The target was a bacterial secondary thiamine-phosphate synthase enzyme: MEIKVKTTKHDEILDITDKIAELIKNEETEEGMCFVFVKHTTCAVTTSEYTNDVKQDFLDFLRKITPQINFRHDQKHSPDHLLSSLIGPSLSIPIKDGALDLGTWQRVFLVELSGPKERTISVTIIDE

The starting binder was a nanobody, numbered sequentially along its chain: QVQLQESGGGLVQAGGSLRLSCATSTHIDDLKLVAWFRQAPGKEREFVAVLFIALRRADYANSVKNRFTISRDNAKNTVYLQMNSLKPEDTAVYYCAAAKEFFYFNLPEEWDNWGQGTQVTVSS

Folding the sequences together gives this model.
């Protein structure tokens, strides 16, 4: 299964939690695992607390921890690829009682690092 | 703007049960959050329970966990709060709130859409 999202900025965080939850509803899985995978090299997926402030702080932090070094690949785009790899392309989320077993404040973030683009997110659901 | 109407409040003895209703002017599936808050005399409005609509999950304040259950009936555009094992400490005006966005749902100041409230009084 796939989710398509359009990003609108070079650096952007989108909350994709509800899009994933709708796919789980349609699969009728009560207990299992949800695997989320981004098939891109400049975009990542993670979980975090949802607020506009946390999203902006997250993006600012990512660009602050990027070292000022001479990248061999591409000085302009190498940080985008490396940050994407550091965050990671995948999540594994338990399904319990037919729902994503997330913490109270926990949301699933798509982290765009080279937008604007249309991004495709693979979602795989495995029954227990 | 979502219109909300609470009902089902009243007087009940300790250990008893009540079910509150919150009728919404829009389809529940168009919302992201529906919550119950309560306000005792001389206290601030406090979080009781929340229903995450798309996630189909609920969360509760520690003081009501395992005694209260939030649920919904989509056909009636109504969210319920089933309150069991009621205590005098549960005496308050209960308010329904609804939102089309996710935010810090336990903070009353984050919410824009409130019902008028329904009184629940638990006698000892």
């Amino acid at each position: 299964m796939e989710i398509k999202v359009k990003t609108t900025k070079h650096d952007e965080i989108l909350d994709i939690t509800d899009k994933i939850a709708e796919l789980i509803k349609n699969e009728e899985t009560e207990e299992g695992m949800c695997f989320v995978f981004v098939k891109h090299t400049t975009c990542a997926v993670t979980t975090s607390e949802y607020t506009n402030d946390v999203k902006q702080d997250f993006l600012d932090f990512l660009r602050k921890i990027t070292p000022q070094i001479n990248f061999r690949h591409d000085q302009k785009h190498s940080p985008d690829h490396l940050l994407s790899s550091l965050i990671g392309p995948s999540l594994s989320i338990p399904i319990k009682d037919g729902a994503l077993d997330l913490g109270t404040w926990q949301r699933v973030f798509l982290v765009e690092l080279s937008g604007p683009k249309e991004r495709t997110i693979s979602v795989t659901i495995i029954d227990e | 703007q979502v219109q909300l109407q609470e009902s089902g409040g009243g007087l009940v003895q300790a250990g008893g049960s009540l079910r509150l209703s919150c009728a919404t002017s829009t389809h529940i599936d168009d919302l992201k959050l529906v919550a119950w808050f309560r306000q005792a005399p001389g206290k601030e409005r406090e979080f009781v329970a929340v229903l995450f609509i798309a996630l189909r999950r609920a969360d509760y304040a520690n003081s009501v966990k395992n005694r209260f259950t939030i649920s919904r009936d989509n056909a009636k555009n109504t969210v319920y709060l089933q309150m069991n094992s009621l205590k005098p400490e549960d005496t308050a005006v209960y308010y329904c709130a609804a939102a089309k966005e996710f935010f810090y749902f336990n903070l009353p100041e984050e919410w824009d859409n409130w019902g008028q409230g329904t009184q629940v009084t638990v006698s000892s």

All structures and binding outcomes described here were predicted by computation, and none came from an experiment.

## Step 1: L55→M and F102→T

L55→M and F102→T in the binder were predicted to weaken binding relative to the starting design, the first reference. L55, in the CDR2 loop, had rested against target T17 and L100, while F102, in CDR3, had lain against target Y50 and R107. The variant could not be placed reliably, so its contacts were unknown. Trading an aromatic ring for a small polar side chain may have been costly, but methionine could also have contributed.

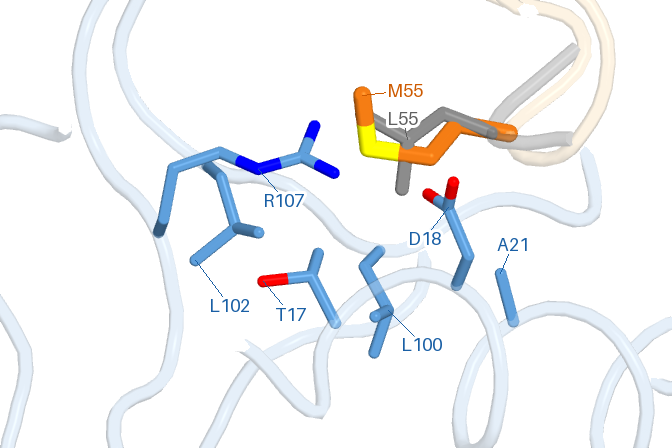
L55→M laid onto the earlier pose, with the old side chain gray, the new one orange and target residues, including T17 and L100, blue. The close-ups each come from a single predicted structure, whose polar contacts are dashed; the text goes by what most predictions agree on, which may be fewer bonds.

## Step 2: K32→T and Y104→K

Bearing K32→T and Y104→K, the binder was predicted to bind the target more strongly. In CDR1, K32 had formed a salt bridge with target D18 but also sat near the positive target R107. Threonine reached D18 through a hydrogen bond instead, plausibly keeping the partner without the repulsion.

In CDR3, lysine preserved the tyrosine's packing against target T51 and W105 but gave up its contacts with target E49. Elsewhere, binder R57 gained a salt bridge to target D101, and hydrogen bonds to target L102 and T104 disappeared. Neither replacement could be credited alone, and both entered the new reference.

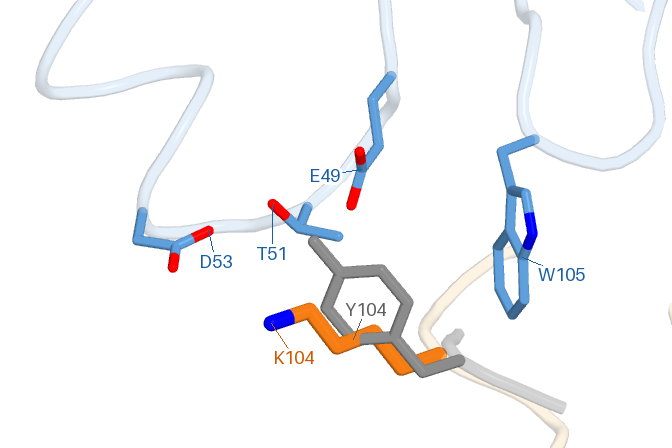
Y104→K beside target E49, T51, D53 and W105.

## Step 3: R57→K

The change was R57→K, and the computed verdict was roughly neutral for binding. This CDR2 arginine had formed a salt bridge with target D101 and a hydrogen bond to the backbone of target L100. Lysine kept both and added a bond to the backbone of target L102. Either positive side chain seemed able to do the job, and the reference kept arginine.

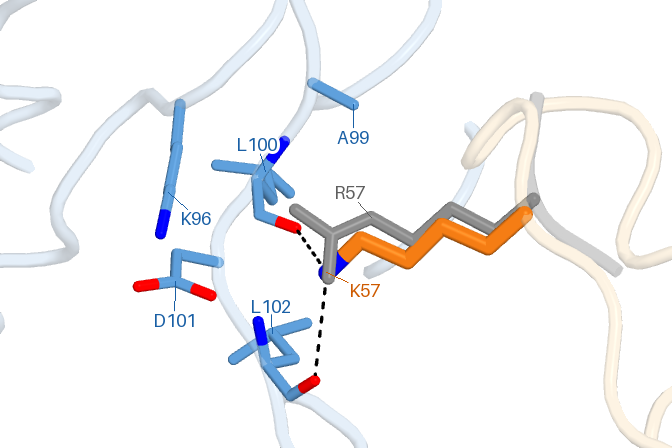
R57→K beside target L100, D101 and L102.

## Step 4: F102→R

F102→R in the binder greatly weakened predicted binding. The phenylalanine had nestled against target Y50, W105 and R107, whereas the arginine variant had no dependable pose. The replacement removed a hydrophobic ring from aromatic neighbours and may have brought a positive charge too near target R107. The reference was unchanged.

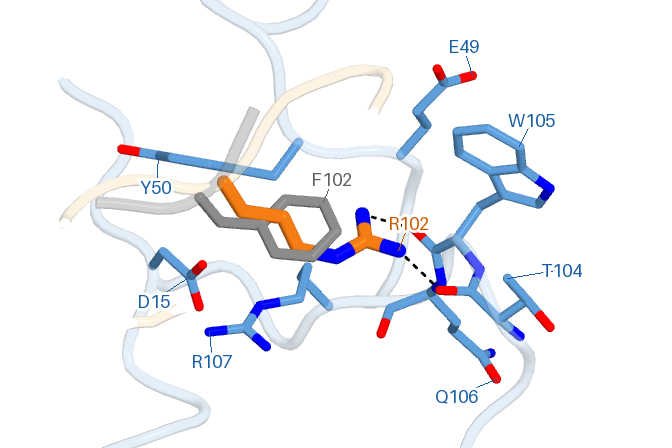
F102→R among target Y50, W105 and R107.

## Step 5: L55→I and F103→V

With L55→I and F103→V, the binder was expected to bind about as strongly as the reference. Leucine's packing against target L100 gave way to glancing contacts with target T17, D18, A21, A99 and R107. In CDR3, F103 had only grazed target Y50 and W105, and valine still brushed W105, suggesting that this ring had contributed little. Neither replacement was kept.

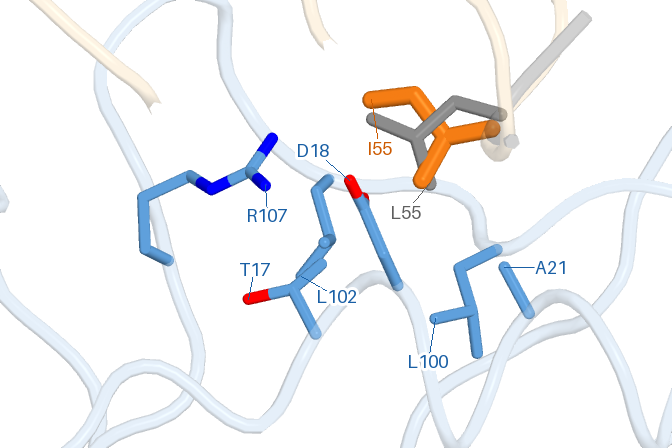
L55→I near target T17, D18, A21 and L100.

## Step 6: T32→N and R57→K

For T32→N with R57→K, the predicted verdict was strongly destabilizing for binding. Binder T32 had hydrogen-bonded to target D18, and binder R57 had engaged target L100 and D101. No trustworthy pose emerged, and the pair was dropped. Because R57→K alone had been neutral, suspicion fell on asparagine, by itself or in combination. Its longer amide side chain may not have matched the geometry of threonine's hydroxyl.

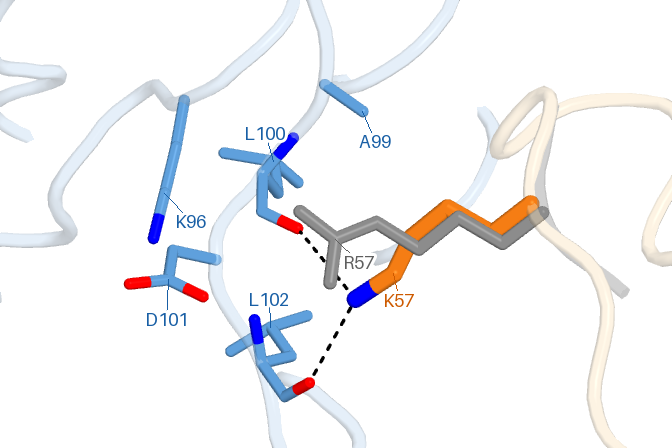
R57→K near target A99, L100 and D101.

## Step 7: R56→Q and F105→Y

R56→Q and F105→Y in the binder sharply weakened modelled binding and were discarded. R56, in CDR2, had hydrogen-bonded to the backbone of target G98, and F105, in CDR3, had pressed against target T104 and W105. The variant's placement was uncertain. Glutamine might have lacked the reach, or tyrosine's hydroxyl might have fitted poorly, but the effects could not be separated.

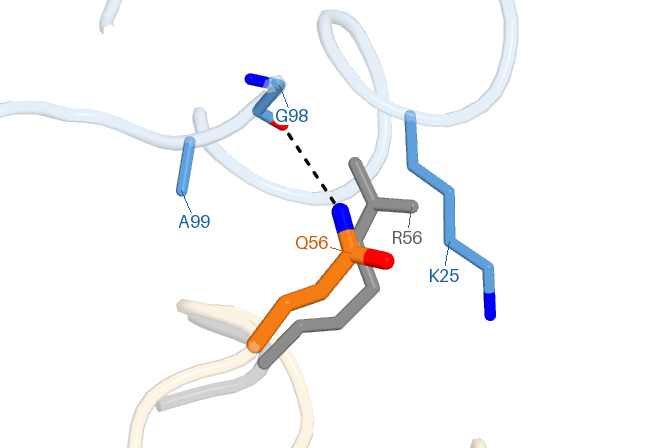
R56→Q beside target K25, G98 and A99.

## Step 8: F52→M and F105→S

Carrying F52→M and F105→S, the binder was predicted to bind far less strongly. F52, in CDR2, had only skimmed target T104, while binder F105 had sat against both T104 and W105 of the target. Serine offers little hydrophobic surface, making the lost F105 ring a plausible cause, though there was no reliable pose to check this against. The reference stood.

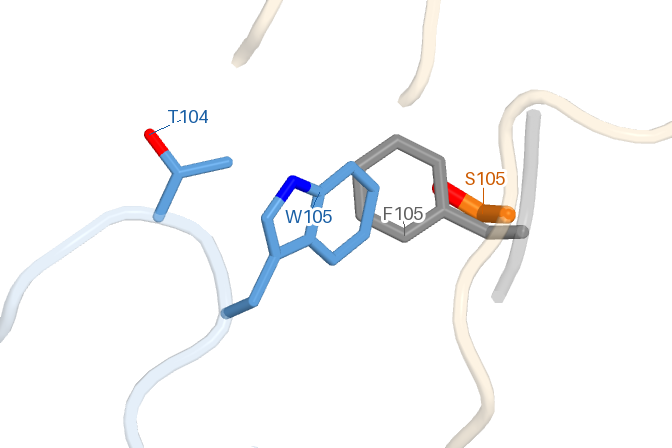
F105→S beside target T104 and W105.

## Step 9: D29→N and L55→F

The replacements were D29→N and L55→F, and together they were computed to be highly destabilizing for binding. Asparagine removed the charge behind a salt bridge from D29, in CDR1, to target K25. Phenylalanine added bulk where leucine had met target L100. Either could have mattered, and the model settled on no convincing arrangement. Neither was carried forward.

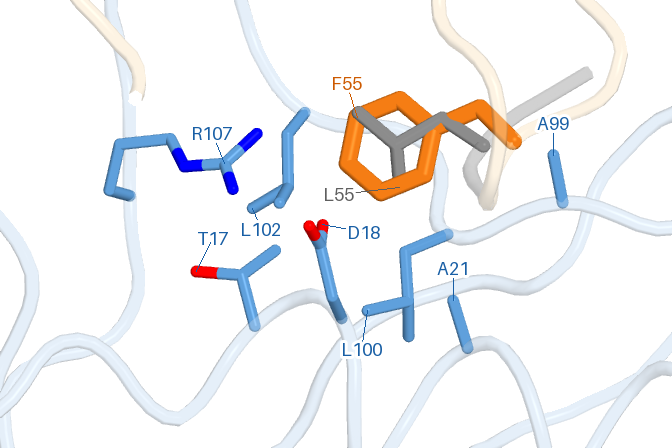
L55→F among target T17, A21, L100 and L102.

## Step 10: L55→S and F105→Y

L55→S and F105→Y in the binder were predicted to weaken binding severely. Both added polarity at packing sites, one facing target L100 and the other target T104 and W105. The new contacts could not be established, and the reference stayed. F105→Y had now appeared in two large losses, which cast doubt on it without isolating its effect.

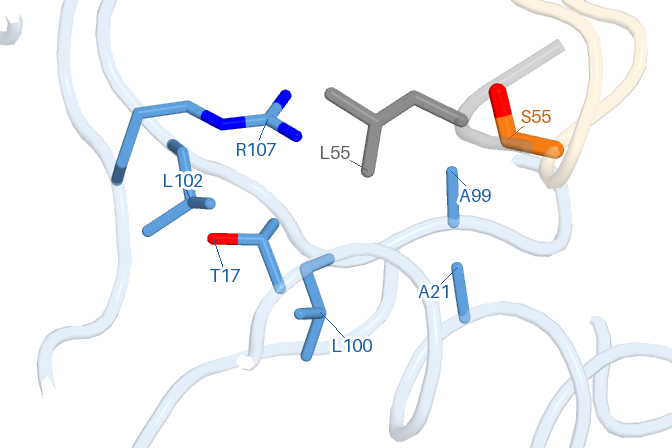
L55→S near target T17, L100 and L102.

## Step 11: R56→V and F102→G

Bearing R56→V and F102→G, the binder had much lower predicted affinity. Valine's side chain could not supply arginine's hydrogen bond to the backbone of target G98, and glycine left nothing to fill the ring's place against target Y50, W105 and R107. Both losses were plausible causes, although the variant lacked a credible pose. It was set aside.

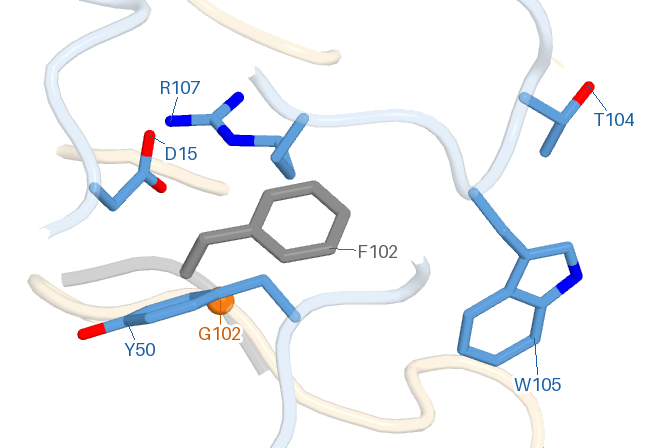
F102→G among target Y50, W105 and R107.

## Step 12: N106→F

For N106→F, the computed verdict was destabilizing for binding. Old and new side chains at this CDR3 position both leaned on target W105, and binder R57 even gained a hydrogen bond to the backbone of target L102. The contacts did not explain the decline, and the reference kept asparagine.

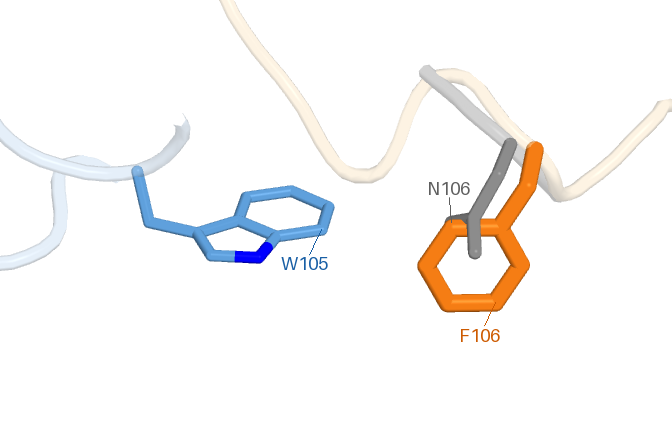
N106→F beside target W105.

## Step 13: D29→Y and F103→A

D29→Y and F103→A in the binder left predicted binding about as it was. Tyrosine exchanged the salt bridge with target K25 for a hydrogen bond, while alanine, like the ring before it, made only faint contact with target Y50 and W105. Binder R57 again picked up the backbone of target L102. Neither the charge nor the ring appeared essential, but the pair was not adopted.

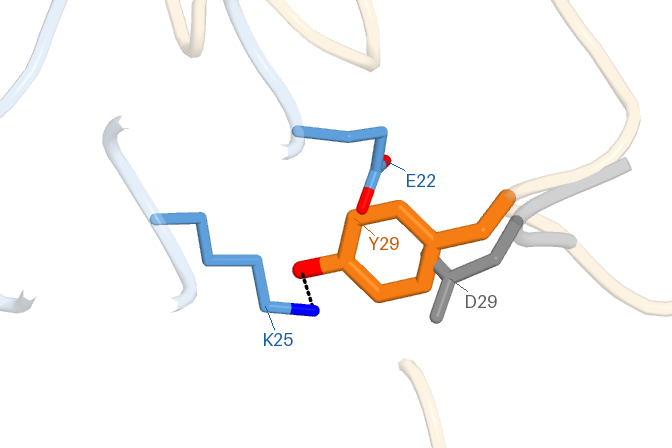
D29→Y near target E22 and K25.

## Step 14: I53→V and D59→N

With I53→V and D59→N, both in CDR2, the binder was predicted to hold the target more strongly. Binder position 53 made no lasting contact before or after, and position 59 just brushed target T104 in both forms, so the contacts offered no explanation. Removing a negative charge or subtly reshaping the loop might have helped. This variant became the reference.

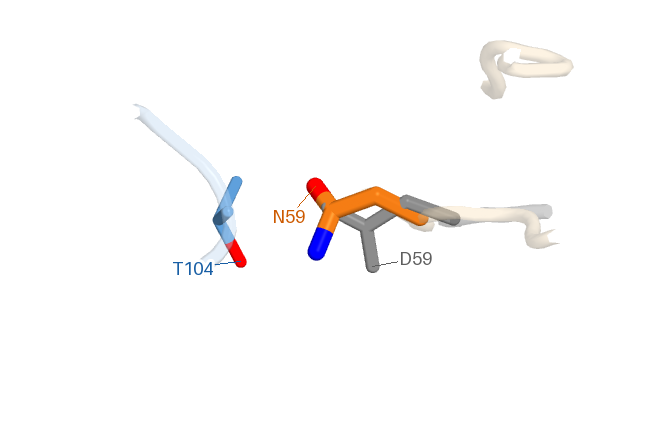
D59→N beside target T104.

## Step 15: F52→Y and A54→G

The change was F52→Y with A54→G, and it was modelled as strongly destabilizing for binding. Tyrosine added a hydrogen bond to the backbone of target T104, and binder N59 bonded to that residue too. Binder R56 and R57 gained packing against target K25 and A99, respectively.

However, A54 in CDR2 had rested on target D18, and glycine only grazed D18 and nearby A21. Binder T32 lost its hydrogen bond to D18, and binder K104 lost a salt bridge that it made with target D53 in the reference. A looser or shifted loop may have cost more than the new bonds returned. Both replacements were dropped.

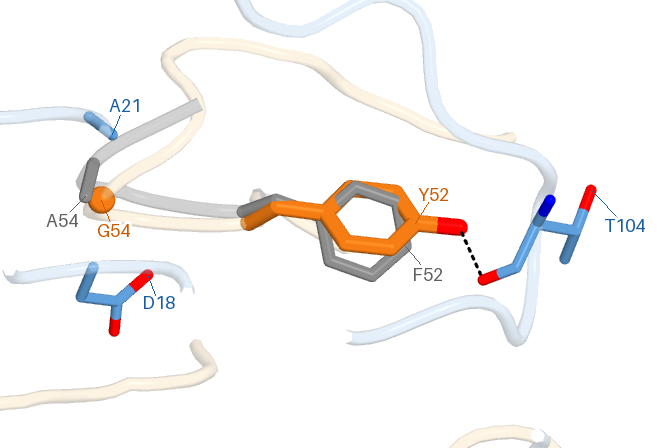
A54→G and F52→Y near target D18, A21 and T104.

## Step 16: F103→I

F103→I in the binder left computed binding essentially unchanged. The ring had lightly touched target Y50, T51 and W105, and isoleucine skimmed only W105. Together with the earlier valine and alanine variants, this suggested a tolerant position at the edge of the interface. The reference retained phenylalanine.

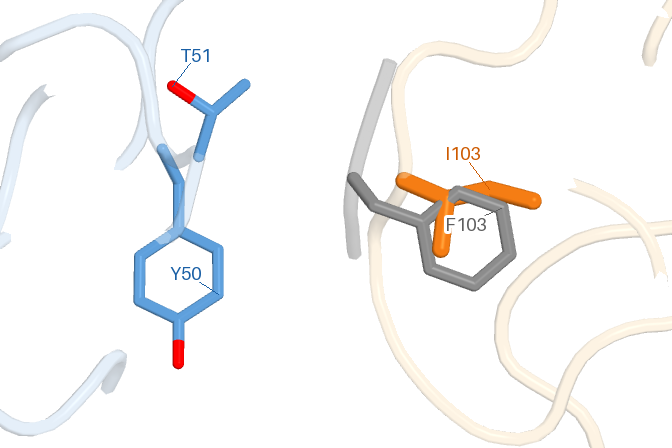
F103→I near target Y50 and T51.

## Step 17: F102→E

Bearing F102→E, the binder was predicted to bind far more weakly. Glutamate might in principle have paired with target R107, but it removed the ring that lay against that residue and target Y50 and W105, and no reliable pose remained. With both charges faring badly, hydrophobic or aromatic packing looked like the real requirement. Binder F102 stayed.

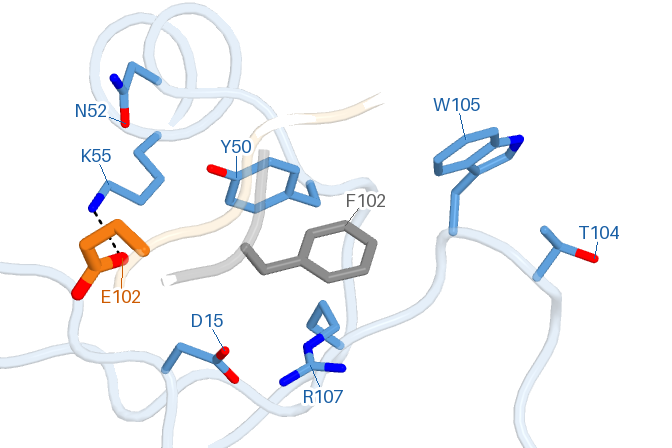
F102→E among target D15, Y50, W105 and R107.

## Step 18: F52→I

For F52→I, the predicted verdict was stabilizing for binding. Phenylalanine had grazed target T104, and isoleucine only lightly touched target T104 and R107. Elsewhere, however, binder D29, T32 and L55 gained packing against target K25, D18 and L102, respectively. In exchange, binder R57 lost its hydrogen bond to target L100, binder K104 its salt bridge to target D53, and binder N106 its packing against target W105. The smaller side chain may have let CDR1 and CDR2 settle more snugly, and it was kept.

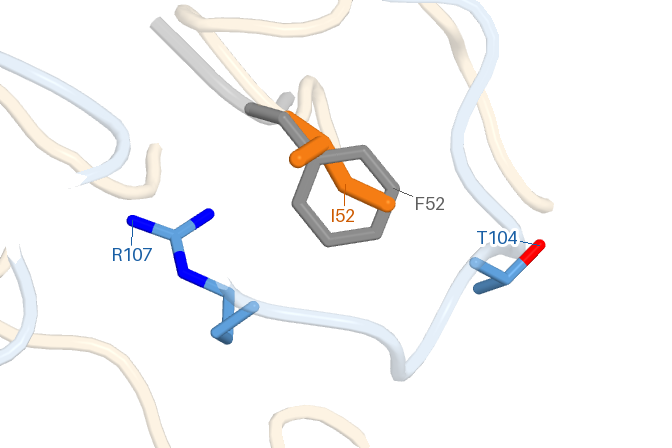
F52→I beside target T104 and R107.

## What the predictions favored

The best design carried K32→T, F52→I, I53→V, D59→N and Y104→K: QVQLQESGGGLVQAGGSLRLSCATSTHIDDLTLVAWFRQAPGKEREFVAVLIVALRRANYANSVKNRFTISRDNAKNTVYLQMNSLKPEDTAVYYCAAAKEFFKFNLPEEWDNWGQGTQVTVSS

It was predicted to bind far better than the starting design, with moderate confidence in the modelled interface.

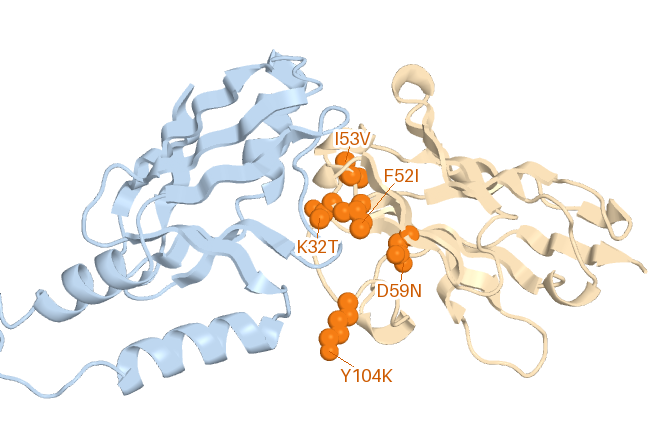
The final complex, with the target pale blue, the binder pale orange and side chains that differ from the start as orange spheres.

In CDR3, the predictions favored packing around target W105. The clearest preference was phenylalanine at binder position 102, against target Y50, W105 and R107. Binder F105 also looked worth preserving, though it was only ever changed in pairs. Lysine served at binder position 104, and position 103 tolerated smaller nonpolar side chains.

In CDR1 and CDR2, the favored design met target D18 with the small, neutral T32 and A54, and target L100 and L102 with the aliphatic L55. It placed a positive side chain at position 57 opposite target D101, R56 against target G98 and A99, and a polar partner at position 29 beside target K25. Isoleucine was preferred to phenylalanine at binder position 52, and binder V53 and N59 were favored as a pair.

The predictions argued against a charge at binder position 102 and phenylalanine at 106. Less certainly, because they came in pairs, they also disfavored asparagine at 32, polar replacements at 105, shorter neutral side chains at 56, and tyrosine at 52 combined with glycine at 54.